The target was holo-[acyl-carrier-protein] synthase from Micrococcales: MSTSSEPGGTAAGSTDGSTDGTTVAGRAFPPREDGRIVGVGIDVAQISRLEGLLERTPALGERLFAPEERELSLASRAARVAAKEAVGKALGHPGDFSWQDVTVQRTAVRRPYLVLRGATLAAAEELGVTHLHLSLSHDGDIATAIVVAERAEPSPTANTEVPR

The starting design was a 68-residue minibinder: MTLREQIEEAERAFGATDDDDVGRELLERIEDLRARADSEGEPDDVFDLAVEVYFKLRRELQASEAAR

Folding the sequences together gives this model.
């Protein structure tokens, strides 16, 4: 390795051709607070477990699901639980998270996408989120969702004063 | 002890332990308290507390288990 930084930022001395075979440096990839990816969230929900929770606690469905979600299949509702949790994880669990703040909608060609409202929307806007990406899946007794929150690349005009 | 007090006690006990098995047992207790708050007709704020505490602690337990 011609130039090495130890994990933790310590610069290893480097000379031409002198570091081979004596020190192997790794490169850390800690979470970035200043990158285009604001966060990634994933969650898994067990469909039969959700069924049991809803049977034991009938009022729970009205707390977790928007009215239009309550008519979905159990598997689809479990995927919504996973999506709502994945949003929270991607945003770093902002304080006033509400289950009704996050719903899944579909385009005309049935692609799912997220709609945020209320405090969850405000938290996303505070973080600079301009895009949310969603994938849902369920198979057998498992429903899963992944969410990627990203901020747009700054406009060259917004980031740089051009003296023209 | 009221159901609100039992929910709050379970949350405090969860915060006092770093044993994931104990945490899981406390999460199950809150799940049961939530079901009781619904079935016994408790005020909405007690039920909503049980919902909020359950999911908050579930997330904390998931994070603790992932860190091990």
């Amino acid at each position: 390795m011609s130039t090495s930084s130890e994990p933790g930022g310590t610069a290893a001395g480097s000379t031409d051709g002198s570091t081979d075979g004596t020190t192997v440096a790794g490169r850390a990839f800690p979470p970035r607070e200043d990158g285009r990816i604001v966060g990634v969230g994933i969650d898994v929900a067990q469909i039969s477990r959700l069924e049991g929770l809803l049977e034991r606690t009938p009022a729970l469905g009205e707390r977790l699901f928007a009215p239009e979600e309550r008519e979905l299949s159990l598997a689809s509702r479990a995927a919504r639980v996973a999506a709502k949790e994945a949003v929270g994880k991607a945003l770093g669990h902002p304080g006033d998270f509400s289950w009704q703040d996050v719903t899944v909608q579909r385009t005309a060609v049935r692609r799912p996408y997220l709609v945020l409202r209320g405090a969850t929307l405000a938290a996303a806007e505070e973080l600079g989120v301009t895009h949310l990406h969603l994938s849902l899946s369920h198979d057998g007794d498992i429903a899963t969702a992944i969410v990627v929150a990203e901020r747009a690349e700054p406009s060259p005009t917004a980031n740089t004063e051009v003296p023209r | 002890m009221t159901l609100r007090e039992q929910i709050e006690e379970a949350e405090r006990a969860f915060g006092a332990t770093d044993d994931d098995d104990v945490g899981r047992e406390l999460l199950e207790r809150i799940e049961d308290l939530r079901a009781r708050a619904d079935s016994e007709g408790e005020p909405d704020d007690v039920f909503d507390l049980a919902v909020e505490v359950y999911f908050k602690l579930r997330r904390e337990l998931q994070a603790s288990e992932a860190a091990r």

The site was mostly helical, with the target's nonpolar Leu53, Leu60, Leu64 and Trp99 lying among basic Arg49, Arg56 and Arg63 and acidic Asp43 and Glu85. The binder faced it with its second and third helices. All structures and binding effects here were computed, not measured.

The first step was V51I, in the binder's third helix, where valine rested against the target's Arg63. This variant was predicted to engage the target more strongly than the starting design did, and it became the baseline. Isoleucine kept Arg63 and also reached the target's Leu60 and Trp99, so its extra carbon probably filled nonpolar space that valine had left open.

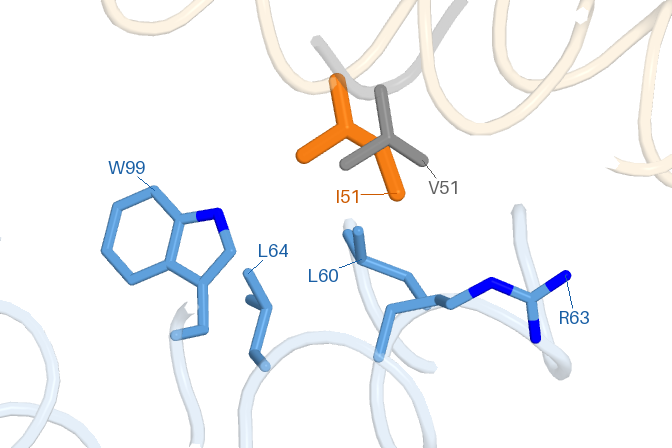
V51I beside the target's Leu60, Arg63, Leu64 and Trp99, with the old side chain gray, the new one orange and target residues blue. Each close-up shows one of several predicted models, with close polar atoms joined by dashes; a bond that most other predictions lack is treated as absent in the text.

Next came R34M and F47L. The binder's Arg34 lay against the target's Leu60, and its Phe47 against Thr57, Ala59, Leu60 and Arg63. The prediction: a far better binder, and the new baseline. Met34 covered the target's Thr57 and Leu60, Leu47 made only glancing contact, and the backbone of the binder's Ala35 gained a hydrogen bond to Thr57. Uncharged methionine plausibly suited the leucine surface, and a smaller residue at 47 may have let the helices settle, but neither swap could take sole credit.

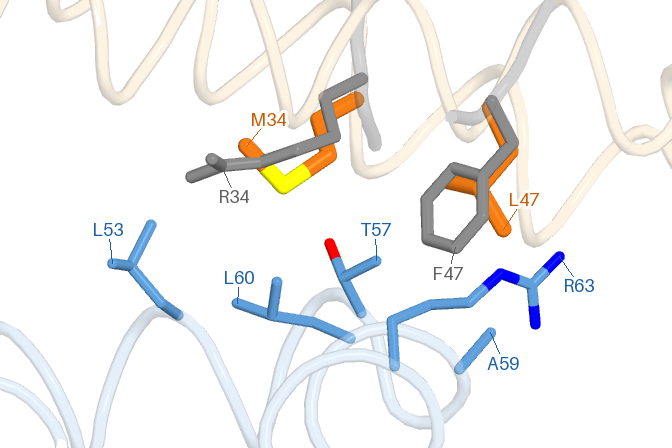
R34M and F47L with the target's Leu53, Thr57, Ala59, Leu60 and Arg63.

R24E and S39A changed two second-helix residues with no lasting target contact. Under these swaps, predicted affinity hardly moved, and neither was kept. Glu24 formed a salt bridge with the target's Arg49, while Ala39 stayed out of contact.

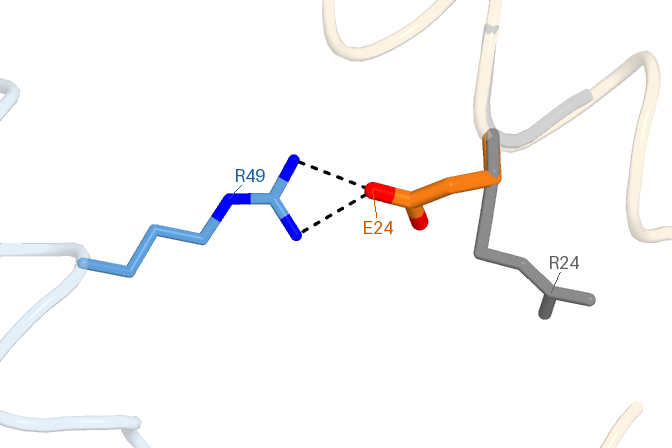
R24E and the target's Arg49.

D44Q and F55I replaced an aspartate paired with the target's Arg63 and a ring nestled against its Leu64, Val81 and Trp99. The modelled variant engaged the target less strongly than the baseline did and was dropped. Gln44 lost the salt bridge, and Ile55 only grazed Leu64 and Trp99. Either loss could have been responsible.

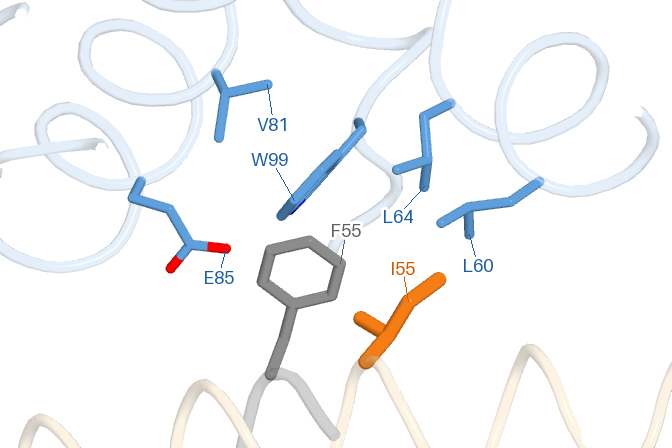
F55I among the target's Leu60, Leu64, Val81, Glu85 and Trp99.

I51F and F55S altered the isoleucine lying on the target's Leu60 and Arg63, along with that same ring. The computed result: a far worse binder, also dropped. Phe51 kept the same partners, while Ser55 hydrogen-bonded to the target's Trp99 but no longer reached Leu64 or Val81. A small polar group was probably a poor substitute for broad nonpolar cover, and the binder's second helix also lost contacts with the target's Thr57.

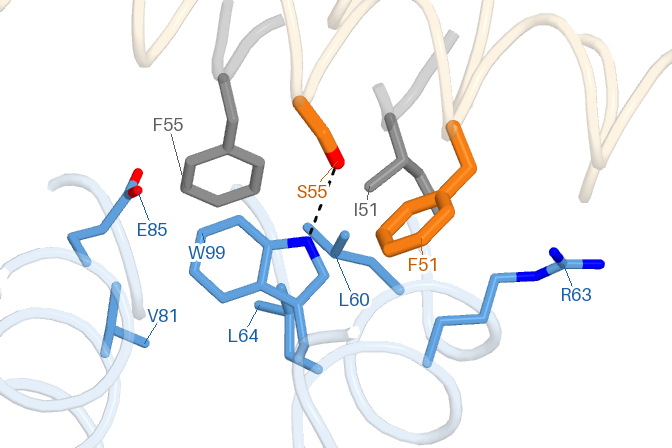
I51F and F55S with the target's Leu60, Arg63, Leu64, Val81 and Trp99.

R24E then returned alone, replacing an arginine that had no steady partner on the target. Predicted affinity stayed about level, and the baseline stood. The salt bridge to the target's Arg49 formed again, but its attraction may have been offset by the cost of drawing both charges out of water.

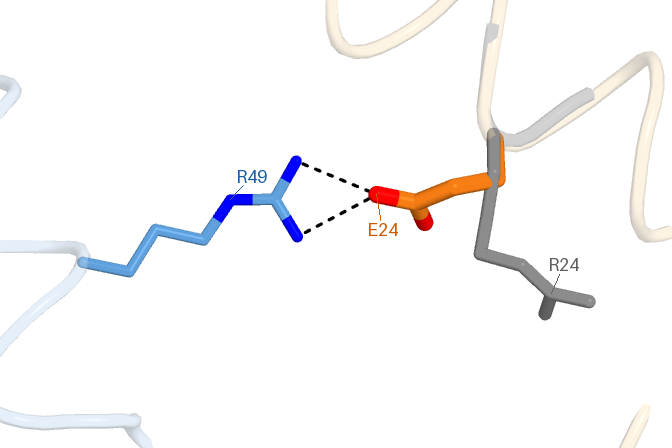
The single swap R24E beside the target's Arg49.

The next step combined D32E and M34N. The aspartate had paired with the target's Arg56, and the methionine had covered Thr57 and Leu60. This variant was predicted to engage far less strongly than the baseline and was set aside. Glu32 had no stable contact, and Asn34 just brushed Thr57. Because the binder's Glu31 took over the bridge to Arg56, lost methionine packing seemed the likelier cause.

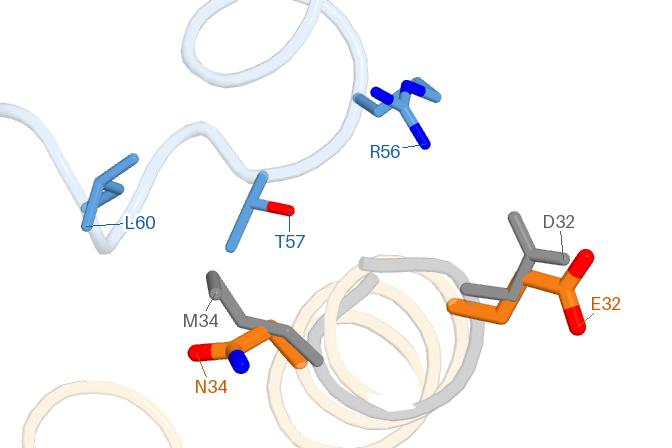
D32E and M34N near the target's Arg56, Thr57 and Leu60.

D32T revisited that partner of the target's Arg56, while E52D shortened a glutamate with no regular contact. The prediction: essentially no change in binding, so no change of baseline. Thr32 hydrogen-bonded to Arg56, the binder's Glu31 again supplied a salt bridge, and Asp52 skimmed the target's Trp99. Arg56 could apparently be satisfied in more than one way.

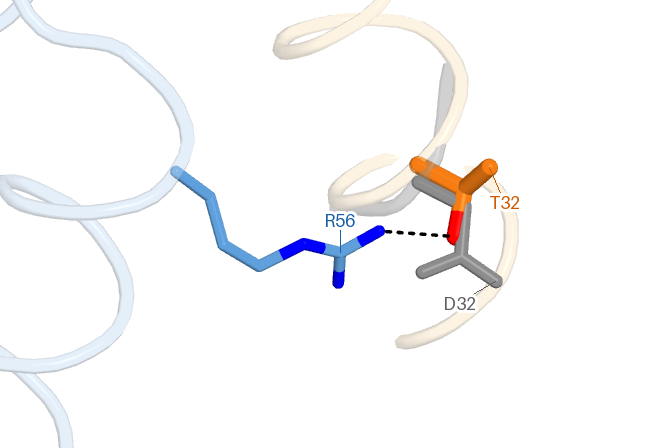
D32T next to the target's Arg56.

D45S and E65R removed acidic groups from the third helix, neither in steady touch with the target. Computed affinity barely shifted, and the swaps were not carried forward. The new residues found no partners either, which likely explained the indifference.

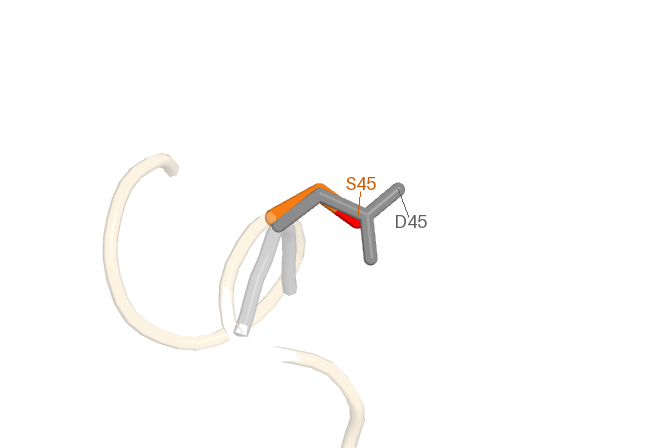
D45S, with no target residue near enough to draw.

D38F and R58M came next. The binder's Asp38 touched the target's Thr57 and Ala59 and hydrogen-bonded to the Ala59 backbone. Its Arg58 bridged the target's Asp43 and Glu85 and bonded to the Val44 backbone. The variant was expected to engage less strongly than the baseline, which stayed in place. Phe38 spread over the target's Thr57, Ala59, Leu60 and Arg63, and Met58 leaned on Arg49. The added packing apparently did not repay the lost hydrogen bonds and charge pairs.

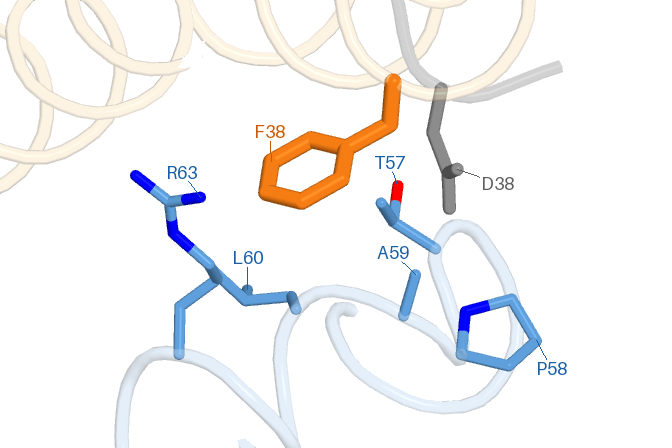
D38F with the target's Thr57, Pro58, Ala59, Leu60 and Arg63.

D32R and I51P changed the aspartate facing the target's Arg56 and the isoleucine on its Leu60 and Arg63. The modelled outcome: a much worse binder, which was discarded. Arg32 held no contact, and Pro51 retained only Leu60. Proline lacks the backbone NH that a helix relies on, and arginine put like charges near each other, so both may have hurt.

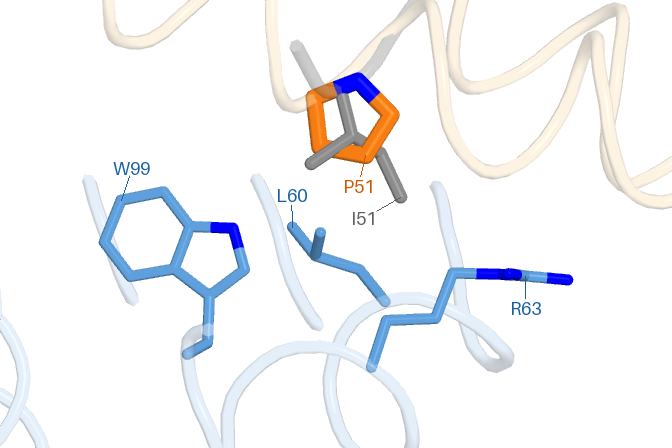
I51P beside the target's Leu60, Arg63 and Trp99.

L47N was paired with I51F. The leucine had lightly touched the target's Thr57, Ala59 and Arg63, while the isoleucine sat on Leu60 and Arg63. Predicted affinity moved downward, and the baseline remained. Asn47 fell out of contact, while Phe51 added Thr57 and Ala59 and the binder's Met34 lost Thr57. The ring may have crowded its neighbors, though the polar residue at 47 could also have contributed.

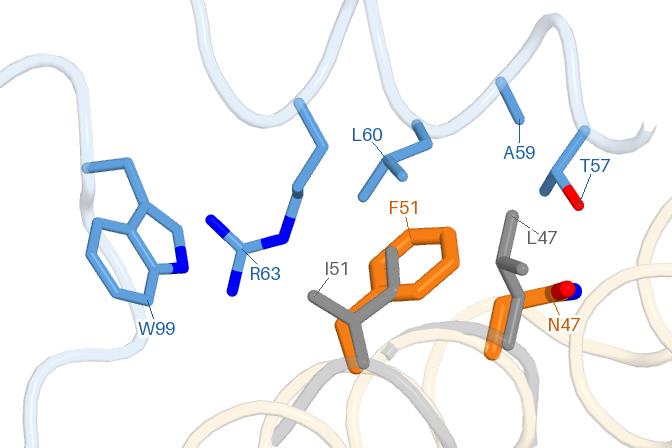
L47N and I51F among the target's Thr57, Ala59, Leu60, Arg63 and Trp99.

F55V and R59S replaced the ring on the target's Leu64, Val81 and Trp99 and an arginine that paired with its Glu85 and lay along Lys89. In the prediction, this variant engaged less strongly than the baseline and was not kept. Val55 reached only Trp99, and Ser59 offered Glu85 a hydrogen bond in place of a salt bridge. Shorter reach and lost charge were both plausible causes.

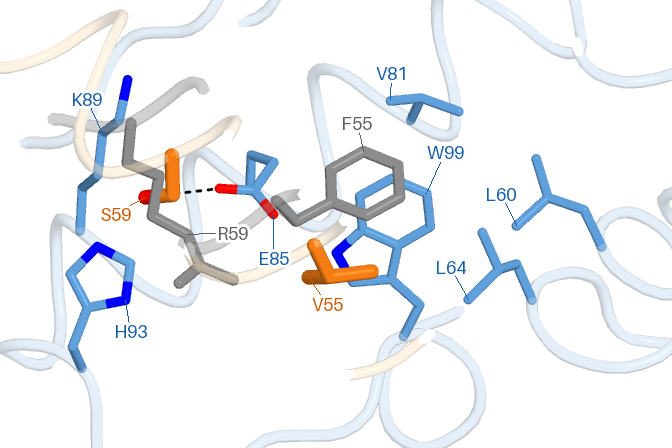
F55V and R59S with the target's Leu64, Val81, Glu85, Lys89 and Trp99.

A16R put a charge on the binder's first helix, where alanine had no persistent target contact. The computed verdict: about the same binding, and the same baseline. Arg16 made no steady contact either, presumably because it lay too far from the site.

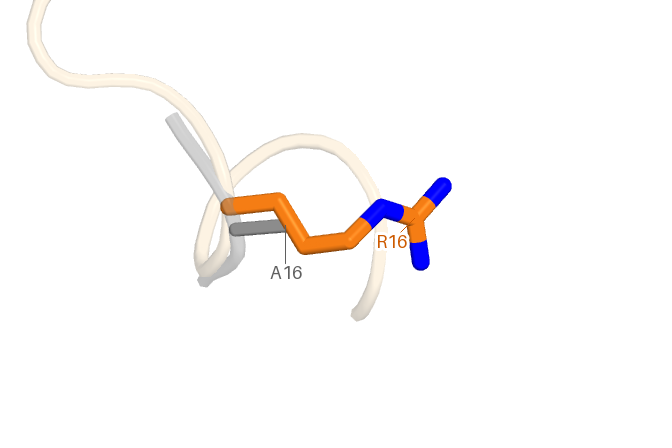
A16R, with no target residue close enough to show.

M34I exchanged the methionine on the target's Thr57 and Leu60 for a branched side chain. Under this swap, predicted affinity fell, so methionine stayed. Ile34 touched Thr57 but missed Leu60, and the binder's Ala35 lost its backbone bond to Thr57. This single swap suggested that being nonpolar was not enough here, and that methionine's length and flexibility mattered.

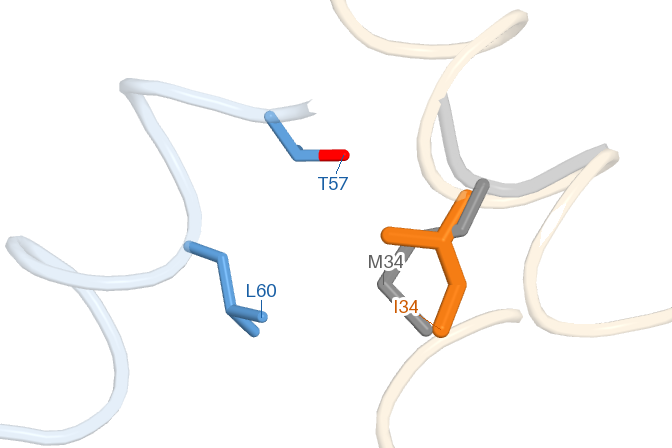
M34I against the target's Thr57 and Leu60.

D32E and Q62V altered the partner of the target's Arg56 and a glutamine hydrogen-bonded to the target's Asp43, Lys89 and Val44 backbone. The variant was predicted to engage less strongly than the baseline and was dropped. Glu32 scarcely reached Arg56, which the binder's Glu31 picked up, and Val62 had no lasting contact. Valine's side chain cannot form hydrogen bonds, a likely cost, though this step did not separate the two swaps.

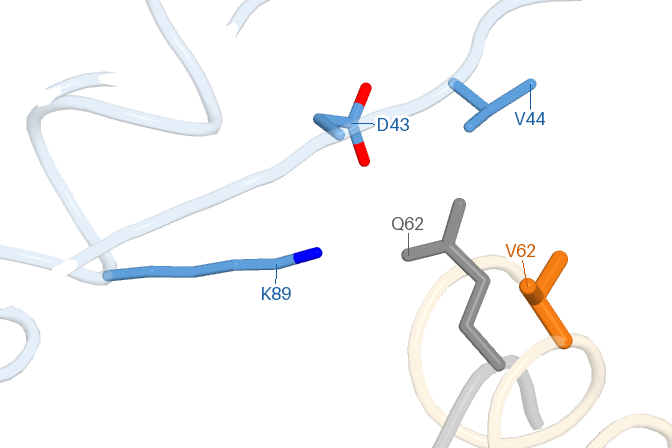
Q62V near the target's Asp43, Val44 and Lys89.

The best design overall carried V51I, R34M and F47L, and was predicted to bind far better than the start, with a confidently modelled interface: MTLREQIEEAERAFGATDDDDVGRELLERIEDLMARADSEGEPDDVLDLAIEVYFKLRRELQASEAAR

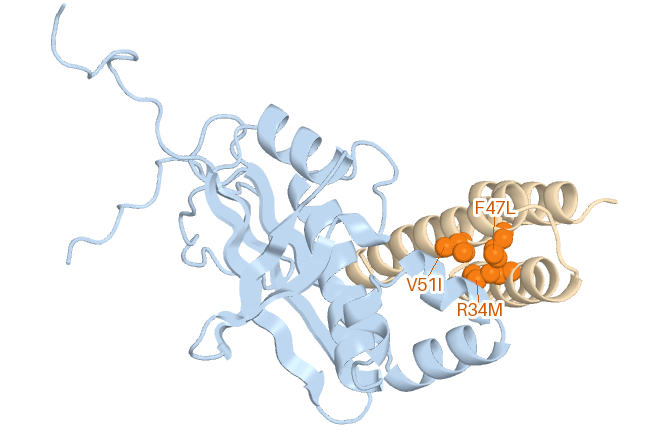
The final complex, with the target pale blue, the binder pale orange and side chains that differ from the start as orange spheres.

The predictions favored a closely fitted nonpolar center on the binder: flexible methionine at 34 across the target's Thr57 and Leu60, isoleucine at 51 on Leu60 and Arg63, and phenylalanine at 55 over Leu64, Val81 and Trp99, with leucine at the margin at 47. Of these, only 34 and 51 were tested by single swaps.

Around that center, they favored keeping polar partners: the binder's Asp38 for the target's Ala59 backbone, and its Arg58, Arg59 and Gln62 for the target's patch of Asp43, Val44, Glu85 and Lys89. Binder acids at 31, 32, 44 and 48 met the target's arginines, with some latitude at 32. Designs fared worse in prediction when they shortened 34 or 55, put proline or a ring at 51, or traded those polar partners for nonpolar ones, and changing charges outside the main interface brought no predicted gain.